Mutational analysis of a nanobody designed against a Flavobacteriaceae histidine kinase

The target was a histidine kinase from Flavobacteriaceae, possibly a single domain of it: MTEQPNLSYIHQLSGGDKNFEEKLLIVLKHELPEEITQYRKNLKKKEFDAASSNIHKIKHKISILGLEKSYKVAEAYEDELREGNDDRAREFEEILRTMLAFIQQT

The starting nanobody, numbered sequentially like the target, was: EVQLVESGGGLVQPGGSLTLSCAASGFILDIYDVAWYRQAPGKKRELVAFIFESGSKYYMDSVKGRFTISRDNAKNSVYLQMNSLRAEDTAVYYCAAPYHGPGGLSWGQGTLVTVSS

A model of the two together, with the target as the first chain:
């Protein structure tokens, strides 16, 4: 079953307040690319504790975009990186690309 | 056990002020976006204020300029300062955060604010 980013959680939070939905989307479009950039930089440098902290922030945006399975991947990866294990890096990068594509089209 | 506990509600006259607190236990709140909602009798629960992890804030139009949301990460808490209170602000106020993942807002039992002369 293919998981896709969606706005159902954002609609739940807003209760129909379109101004809030617009503000939330603006903040996501601003913050998510920067958080991803910092993650990629830290991972490339093998700064695994810093990269794990970047994932911690990103996973909350994963949850805002309704990505339950991806959230569990991010939780596991966050812990694995703190132990020096970057085996999930490619899997996580696919999640990031999917999120970036979605927020650009939205 | 993880939970959010609201406090600070009470009876206040129109024009008065209250400070609501939202304290987290069992988890660290500082990495979450946090919302305050309210629900008046017979009405739908509505978003009042929202604070992003980054510190950005949002307010519904009817409270803008009167309410201030803030966070104190050292105390693992979020606050709602309510000034110039009006009768229509009477409601049960809830804080919520998505610490259980997508679609998983967690709420306390709420704190009652009554604005009456």
């Amino acid at each position: 079953m293919t998981e896709q980013p969606n706005l159902s959680y954002i609609h739940q939070l807003s209760g129909g307040d379109k101004n809030f939905e617009e503000k939330l989307l603006i903040v996501l479009k601003h913050e998510l690319p920067e958080e991803i950039t910092q993650y990629r930089k830290n991972l490339k440098k093998k700064e695994f504790d810093a990269a794990s902290s970047n994932i911690h922030k990103i996973k909350h945006k994963i949850s805002i975009l309704g990505l339950e399975k991806s959230y569990k991947v991010a939780e596991a990866y966050e812990d694995e990186l703190r132990e020096g294990n970057d085996d999930r890096a490619r899997e996580f990068e696919e999640i990031l690309r999917t999120m970036l594509a979605f927020i650009q089209q939205t | 056990e993880v939970q959010l506990v609201e406090s600070g509600g009470g009876l206040v006259q129109p024009g008065g002020s209250l400070t609501l607190s939202c304290a987290a236990s069992g988890f660290i709140l500082d990495i979450y976006d946090v919302a305050w909602y309210r629900q008046a009798p017979g009405k739908k629960r509505e978003l009042v204020a929202f604070i992003f992890e980054s510190g950005s804030k949002y307010y519904m139009d009817s409270v803008k300029g009167r309410f201030t949301i803030s966070r104190d990460n050292a105390k693992n808490s979020v606050y709602l300062q309510m000034n110039s209170l009006r009768a229509e602000d009477t409601a049960v106020y809830y804080c919520a955060a998505p610490y259980h993942g997508p679609g998983g807002l967690s709420w306390g039992q709420g704190t009652l604010v009554t604005v009456s002369s």

All structures and binding outcomes described here were predicted from modelled complexes rather than measured.

The first mutant carried valine in place of Phe52, a CDR2 residue that lay against target Lys23, Leu24 and Val27. The mutation was predicted to weaken binding greatly relative to the starting design, which remained the reference. No reliable pose emerged, and valine was probably too short to cover this helical patch.

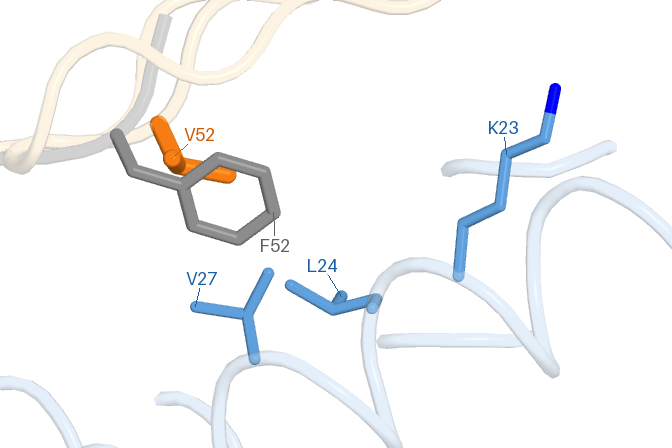
Valine (orange) in place of binder Phe52 (gray), with target Lys23, Leu24 and Val27 (blue). Throughout, dashed lines are the polar contacts of just the one model drawn; some don't hold up in repeat predictions, and the text doesn't count them.

The binder was next given threonine in place of Ser54, the CDR2 hydrogen-bond partner of target Glu31. A large predicted impairment followed. The complex could not be modelled confidently, but as threonine retains a hydroxyl, its extra methyl group may have been at fault.

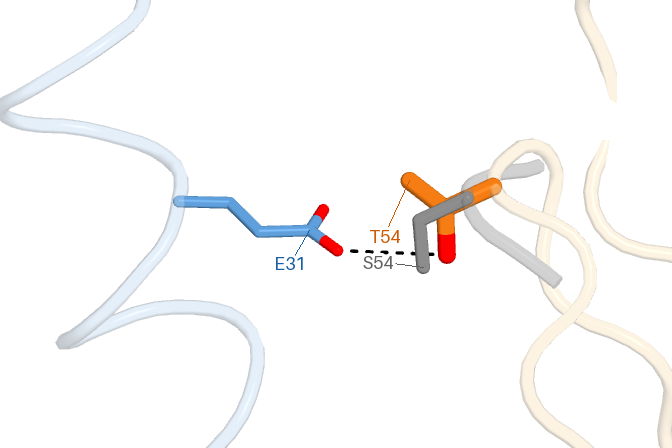
Threonine in place of binder Ser54, with target Glu31.

Valine in place of Phe52 was then combined with lysine in place of Pro102, a CDR3 residue that contacted target Ser63, Leu67, Glu68 and Tyr71. This mutant was predicted to bind far less tightly than the reference. Its pose was uncertain, and since valine alone had been so damaging, the lysine's effect could not be judged.

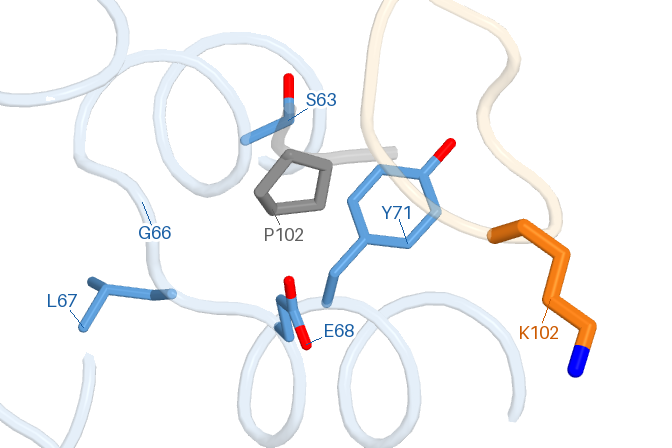
Lysine in place of binder Pro102, overlaid on the earlier pose, with target Ser63, Gly66, Leu67, Glu68 and Tyr71.

Asparagine in place of Asp33 altered a CDR1 residue that only grazed target Ile64. Predicted affinity went down. No dependable pose was obtained, and so slight an original contact did not explain the loss.

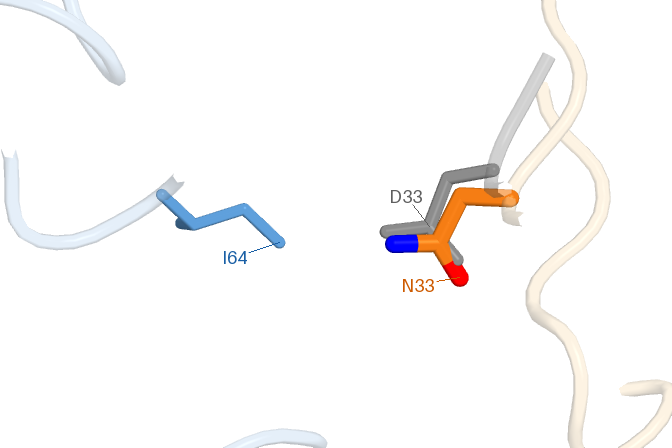
Asparagine in place of binder Asp33, with target Ile64.

Glutamine in place of Pro102 removed the ring that rested on the target around Leu67 and Tyr71. The predicted result was a setback. Glutamine merely brushed target Glu68, suggesting that a flexible polar chain could not reproduce proline's compact fit.

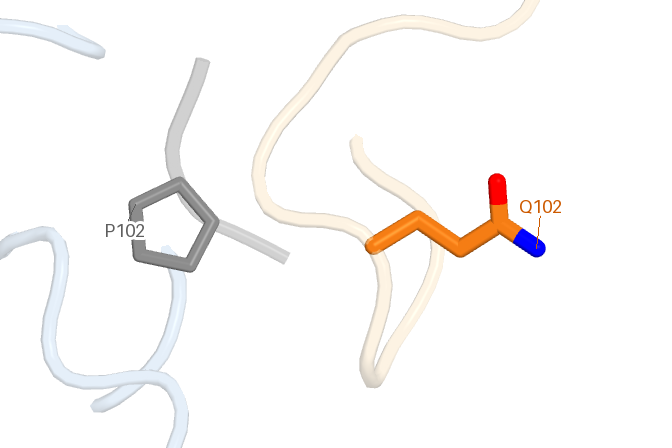
Glutamine in place of binder Pro102, with the earlier binder overlaid on the new pose.

Tryptophan in place of Tyr32, which lay against target His60 from CDR1, was predicted to leave binding essentially unchanged. The larger ring found no persistent contact, so the tyrosine's packing may have contributed little. Tyrosine was retained.

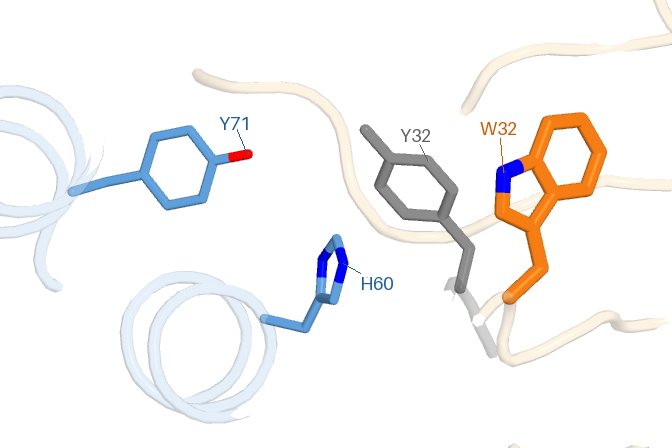
Tryptophan in place of binder Tyr32, with target His60 and Tyr71.

The binder was changed by isoleucine in place of Phe52, opposite target Lys23, Leu24 and Val27. What followed was a severe impairment of predicted binding. The mutant could not be placed reliably, and hydrophobicity alone appeared insufficient without the reach and flat face of the ring.

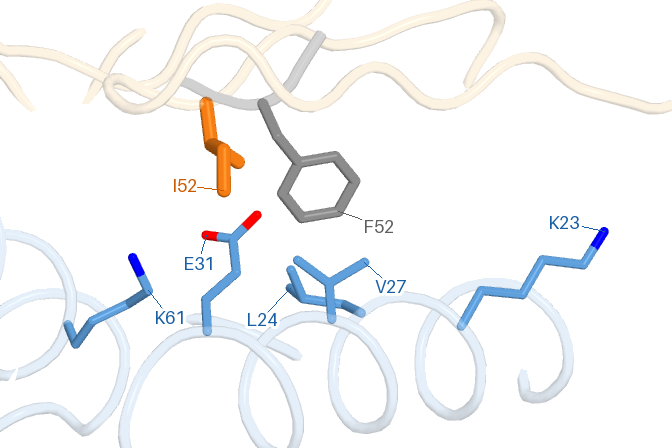
Isoleucine in place of binder Phe52, with target Lys23, Leu24, Val27, Glu31 and Lys61.

Isoleucine in place of Glu53 removed a CDR2 carboxylate that formed a salt bridge with target Lys57 but lay near the like charge of target Glu35. The mutant was predicted to bind about as tightly as the reference and was not adopted. Isoleucine packed against Lys57, which, with relief of repulsion, may have offset the lost salt bridge.

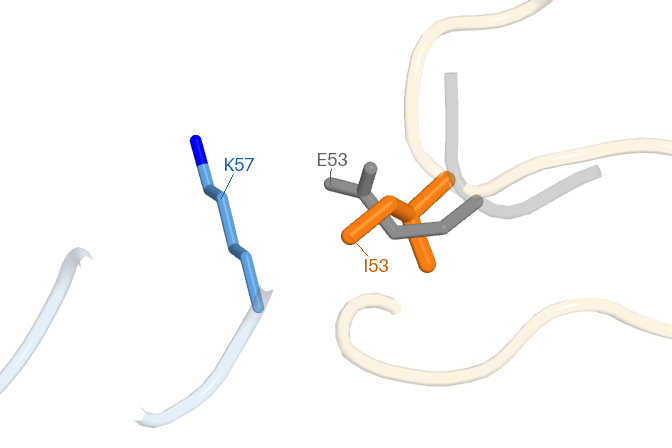
Isoleucine in place of binder Glu53, with target Lys57.

In CDR3, arginine in place of Gly101 was paired with phenylalanine in place of Gly103. The first glycine had lightly touched target Ser63 and Tyr71, and the second target Tyr9 and Gln12. Predicted affinity went up, and this mutant became the reference. Phe103 settled against target Ser63, Gly66, Leu67, Glu68 and Tyr71, while binder Pro102 gave up its contacts with Ser63 and Glu68, and Arg101 found no stable partner. Burial of the new ring was a plausible cause, although the two mutations were not tested separately.

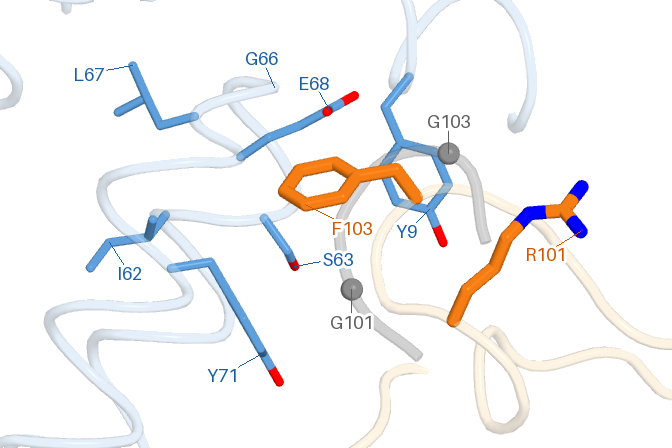
Arginine and phenylalanine in place of binder Gly101 and Gly103, with target residues including Ser63, Leu67, Glu68 and Tyr71.

Serine in place of Phe52, whose ring now rested on target Leu24 and Val27, amounted to a predicted setback. Serine made no lasting contact, again consistent with a need for a large aromatic side chain.

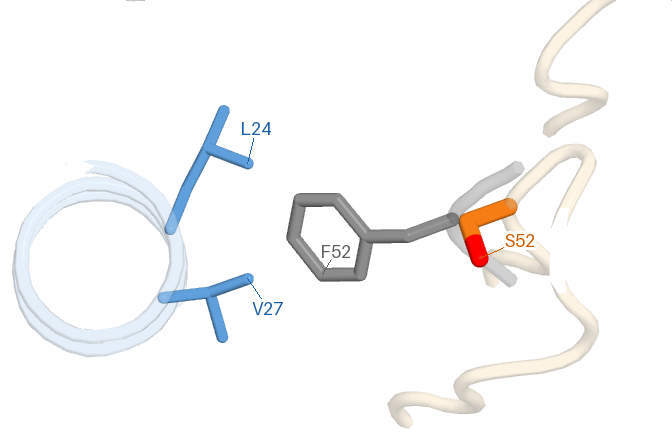
Serine in place of binder Phe52, with target Leu24 and Val27.

Asparagine in place of Ile31, a CDR1 residue touching target His56, was introduced with tyrosine in place of Ser54, the partner of target Glu31. The pair was predicted to weaken binding. Asn31 only skimmed target His60, whereas Tyr54 both hydrogen-bonded to Glu31 and packed against it. Nearby, binder Phe52 exchanged target Val27 for Ile64, binder Tyr58 lost target Asn19, and binder Glu53 no longer approached target Glu35. The bulky tyrosine may have shifted CDR2, but neither mutation could be blamed alone.

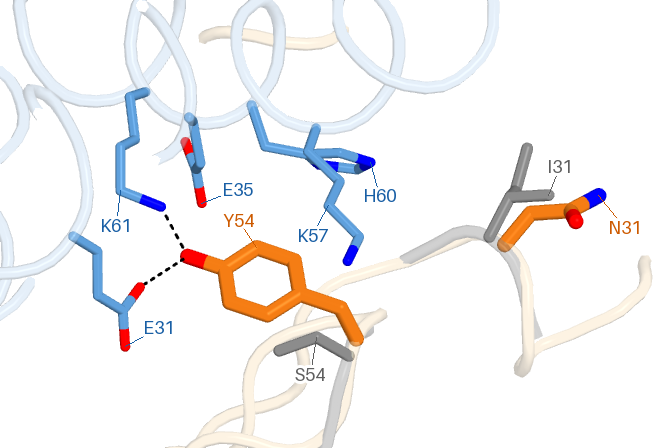
Asparagine and tyrosine in place of binder Ile31 and Ser54, with the earlier binder overlaid on the new pose beside target Glu31, Glu35, Lys57, His60 and Lys61.

The binder then received alanine in place of Pro102, which still contacted target Tyr71. The computed consequence was impaired binding. Like glutamine, alanine failed to maintain the packing, and proline may also have helped to shape the loop.

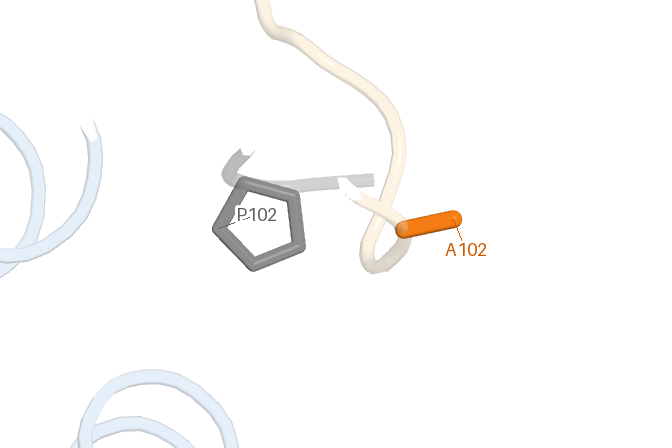
Alanine in place of binder Pro102, with the earlier binder overlaid on the new pose.

Proline in place of His100 altered a CDR3 position with no consistent target contact. This mutant was predicted to bind more tightly than the reference and replaced it. Proline did not engage the target either, but the backbone of binder Gly104 gained a hydrogen bond to target Tyr9, while binder Phe50 lost contact with target Leu13. The benefit was probably indirect, through restraint of the loop in a favorable conformation.

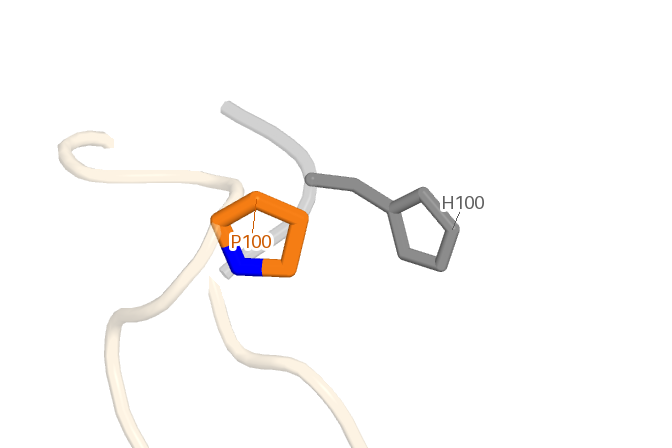
Proline in place of binder His100.

With methionine in place of Tyr99, another CDR3 residue lacking a steady target partner, predicted affinity fell. Methionine grazed target Tyr9. Binder Pro98 and Pro100 gained contacts with target Tyr9 and Tyr71, respectively, and binder Arg101 formed a salt bridge with target Glu75. However, binder Pro102 and Tyr58 lost their respective packing against target Tyr71 and Asp17. Tyr99 may therefore have supported the loop's arrangement.

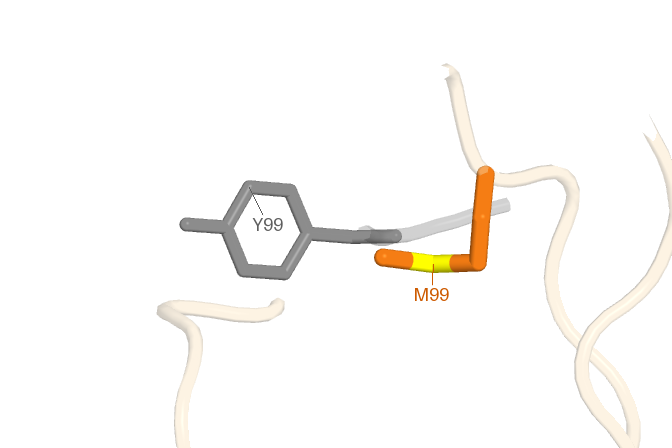
Methionine in place of binder Tyr99.

Aspartate in place of Ile31 put a charge where a hydrophobic side chain had met target His56. The predicted result was an improvement, and the mutant became the reference. Asp31 hydrogen-bonded to His56 and, through its backbone, to target His60. A small hydrogen-bond acceptor seemed to suit these histidines, though the earlier asparagine, in its double mutant, had formed neither bond.

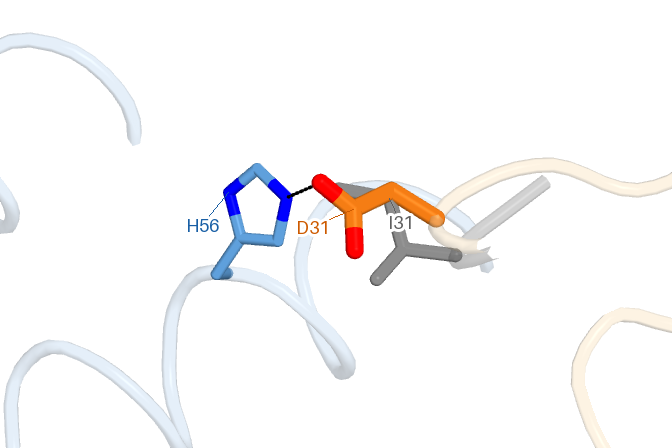
Aspartate in place of binder Ile31, with target His56.

Methionine in place of Tyr99 was then combined with isoleucine in place of Leu105, a CDR3 residue lying against target Leu13. Together they were predicted to weaken binding. The Met99 backbone hydrogen-bonded to target Tyr9, and Ile105 contacted target Gln12 and Leu13. Binder Pro98 gained contacts with target Tyr9 and Leu13, and binder Pro100 again took over from Pro102 at target Tyr71. This resembled the rearrangement seen with methionine alone, leaving the isoleucine's contribution unknown.

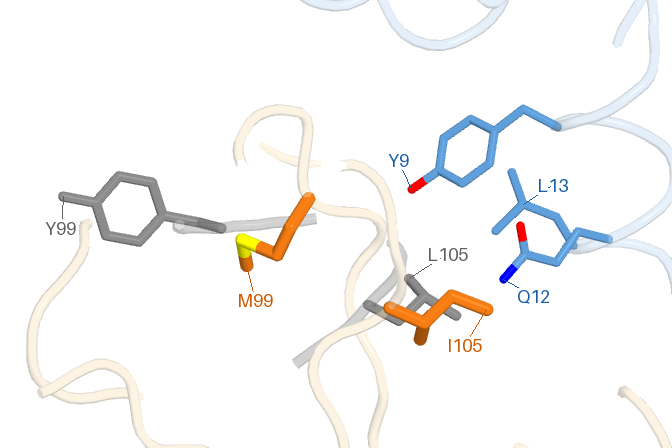
Methionine and isoleucine in place of binder Tyr99 and Leu105, with target Tyr9, Gln12 and Leu13.

The binder was again changed by isoleucine in place of Glu53, which in this reference lay near target Glu35 without the earlier salt bridge. Predicted impairment followed. Isoleucine rested against target His60, but the contacts did not explain why a formerly neutral mutation had become unfavorable.

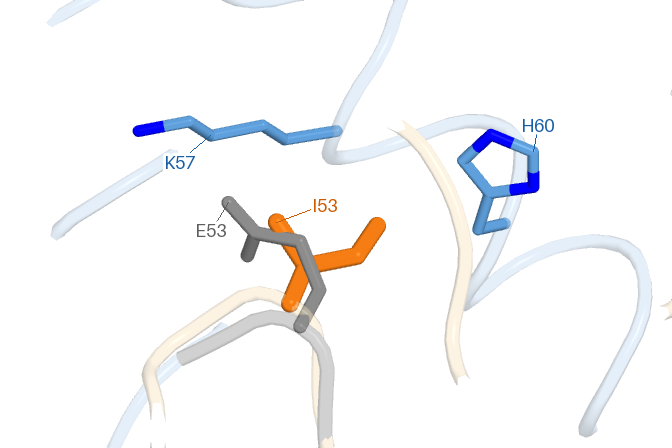
Isoleucine in place of binder Glu53, with target Lys57 and His60.

Alanine in place of Pro98 altered a CDR3 residue in marginal contact with target Tyr9. The mutant was expected to bind less tightly than the reference. Alanine kept the same faint contact, so the loss may have reflected greater loop flexibility.

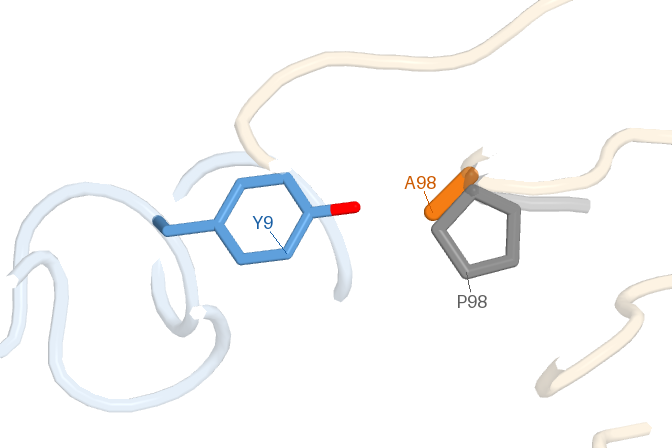
Alanine in place of binder Pro98, with target Tyr9.

The best design thus carried Asp31, Pro100, Arg101 and Phe103. It was predicted to bind far better than the starting nanobody, although its interface was modelled with only moderate confidence. Its sequence was: EVQLVESGGGLVQPGGSLTLSCAASGFILDDYDVAWYRQAPGKKRELVAFIFESGSKYYMDSVKGRFTISRDNAKNSVYLQMNSLRAEDTAVYYCAAPYPRPFGLSWGQGTLVTVSS

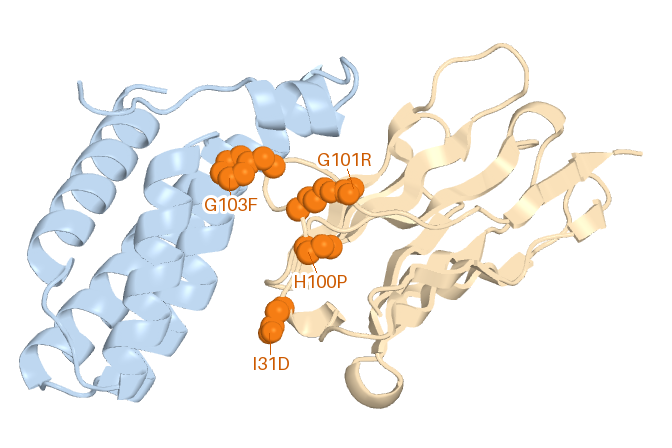
The final complex, with the target in pale blue, the binder in pale orange and the mutated side chains as orange spheres.

Overall, the predictions favored aromatic rings on two patches of the target: binder Phe52 on Lys23, Leu24 and Val27, and binder Phe103, introduced together with Arg101, on the surface from Ser63 to Tyr71. They favored small polar residues at the hydrogen-bonding sites, with binder Asp31 at target His56 and His60, and binder Ser54 at target Glu31. Binder Leu47, Phe50 and Tyr58 around target Phe20, and binder Tyr37 and Leu105 at target Leu13, also carried the interface, although none was mutated alone. In CDR3, the models preferred prolines at positions 98, 100 and 102 and tyrosine at 99, probably for loop shape. They disfavored smaller, nonaromatic residues at binder position 52, threonine at 54, asparagine at 33 and, in the final background, isoleucine at 53, as well as replacement of those loop-shaping residues, even when new contacts appeared.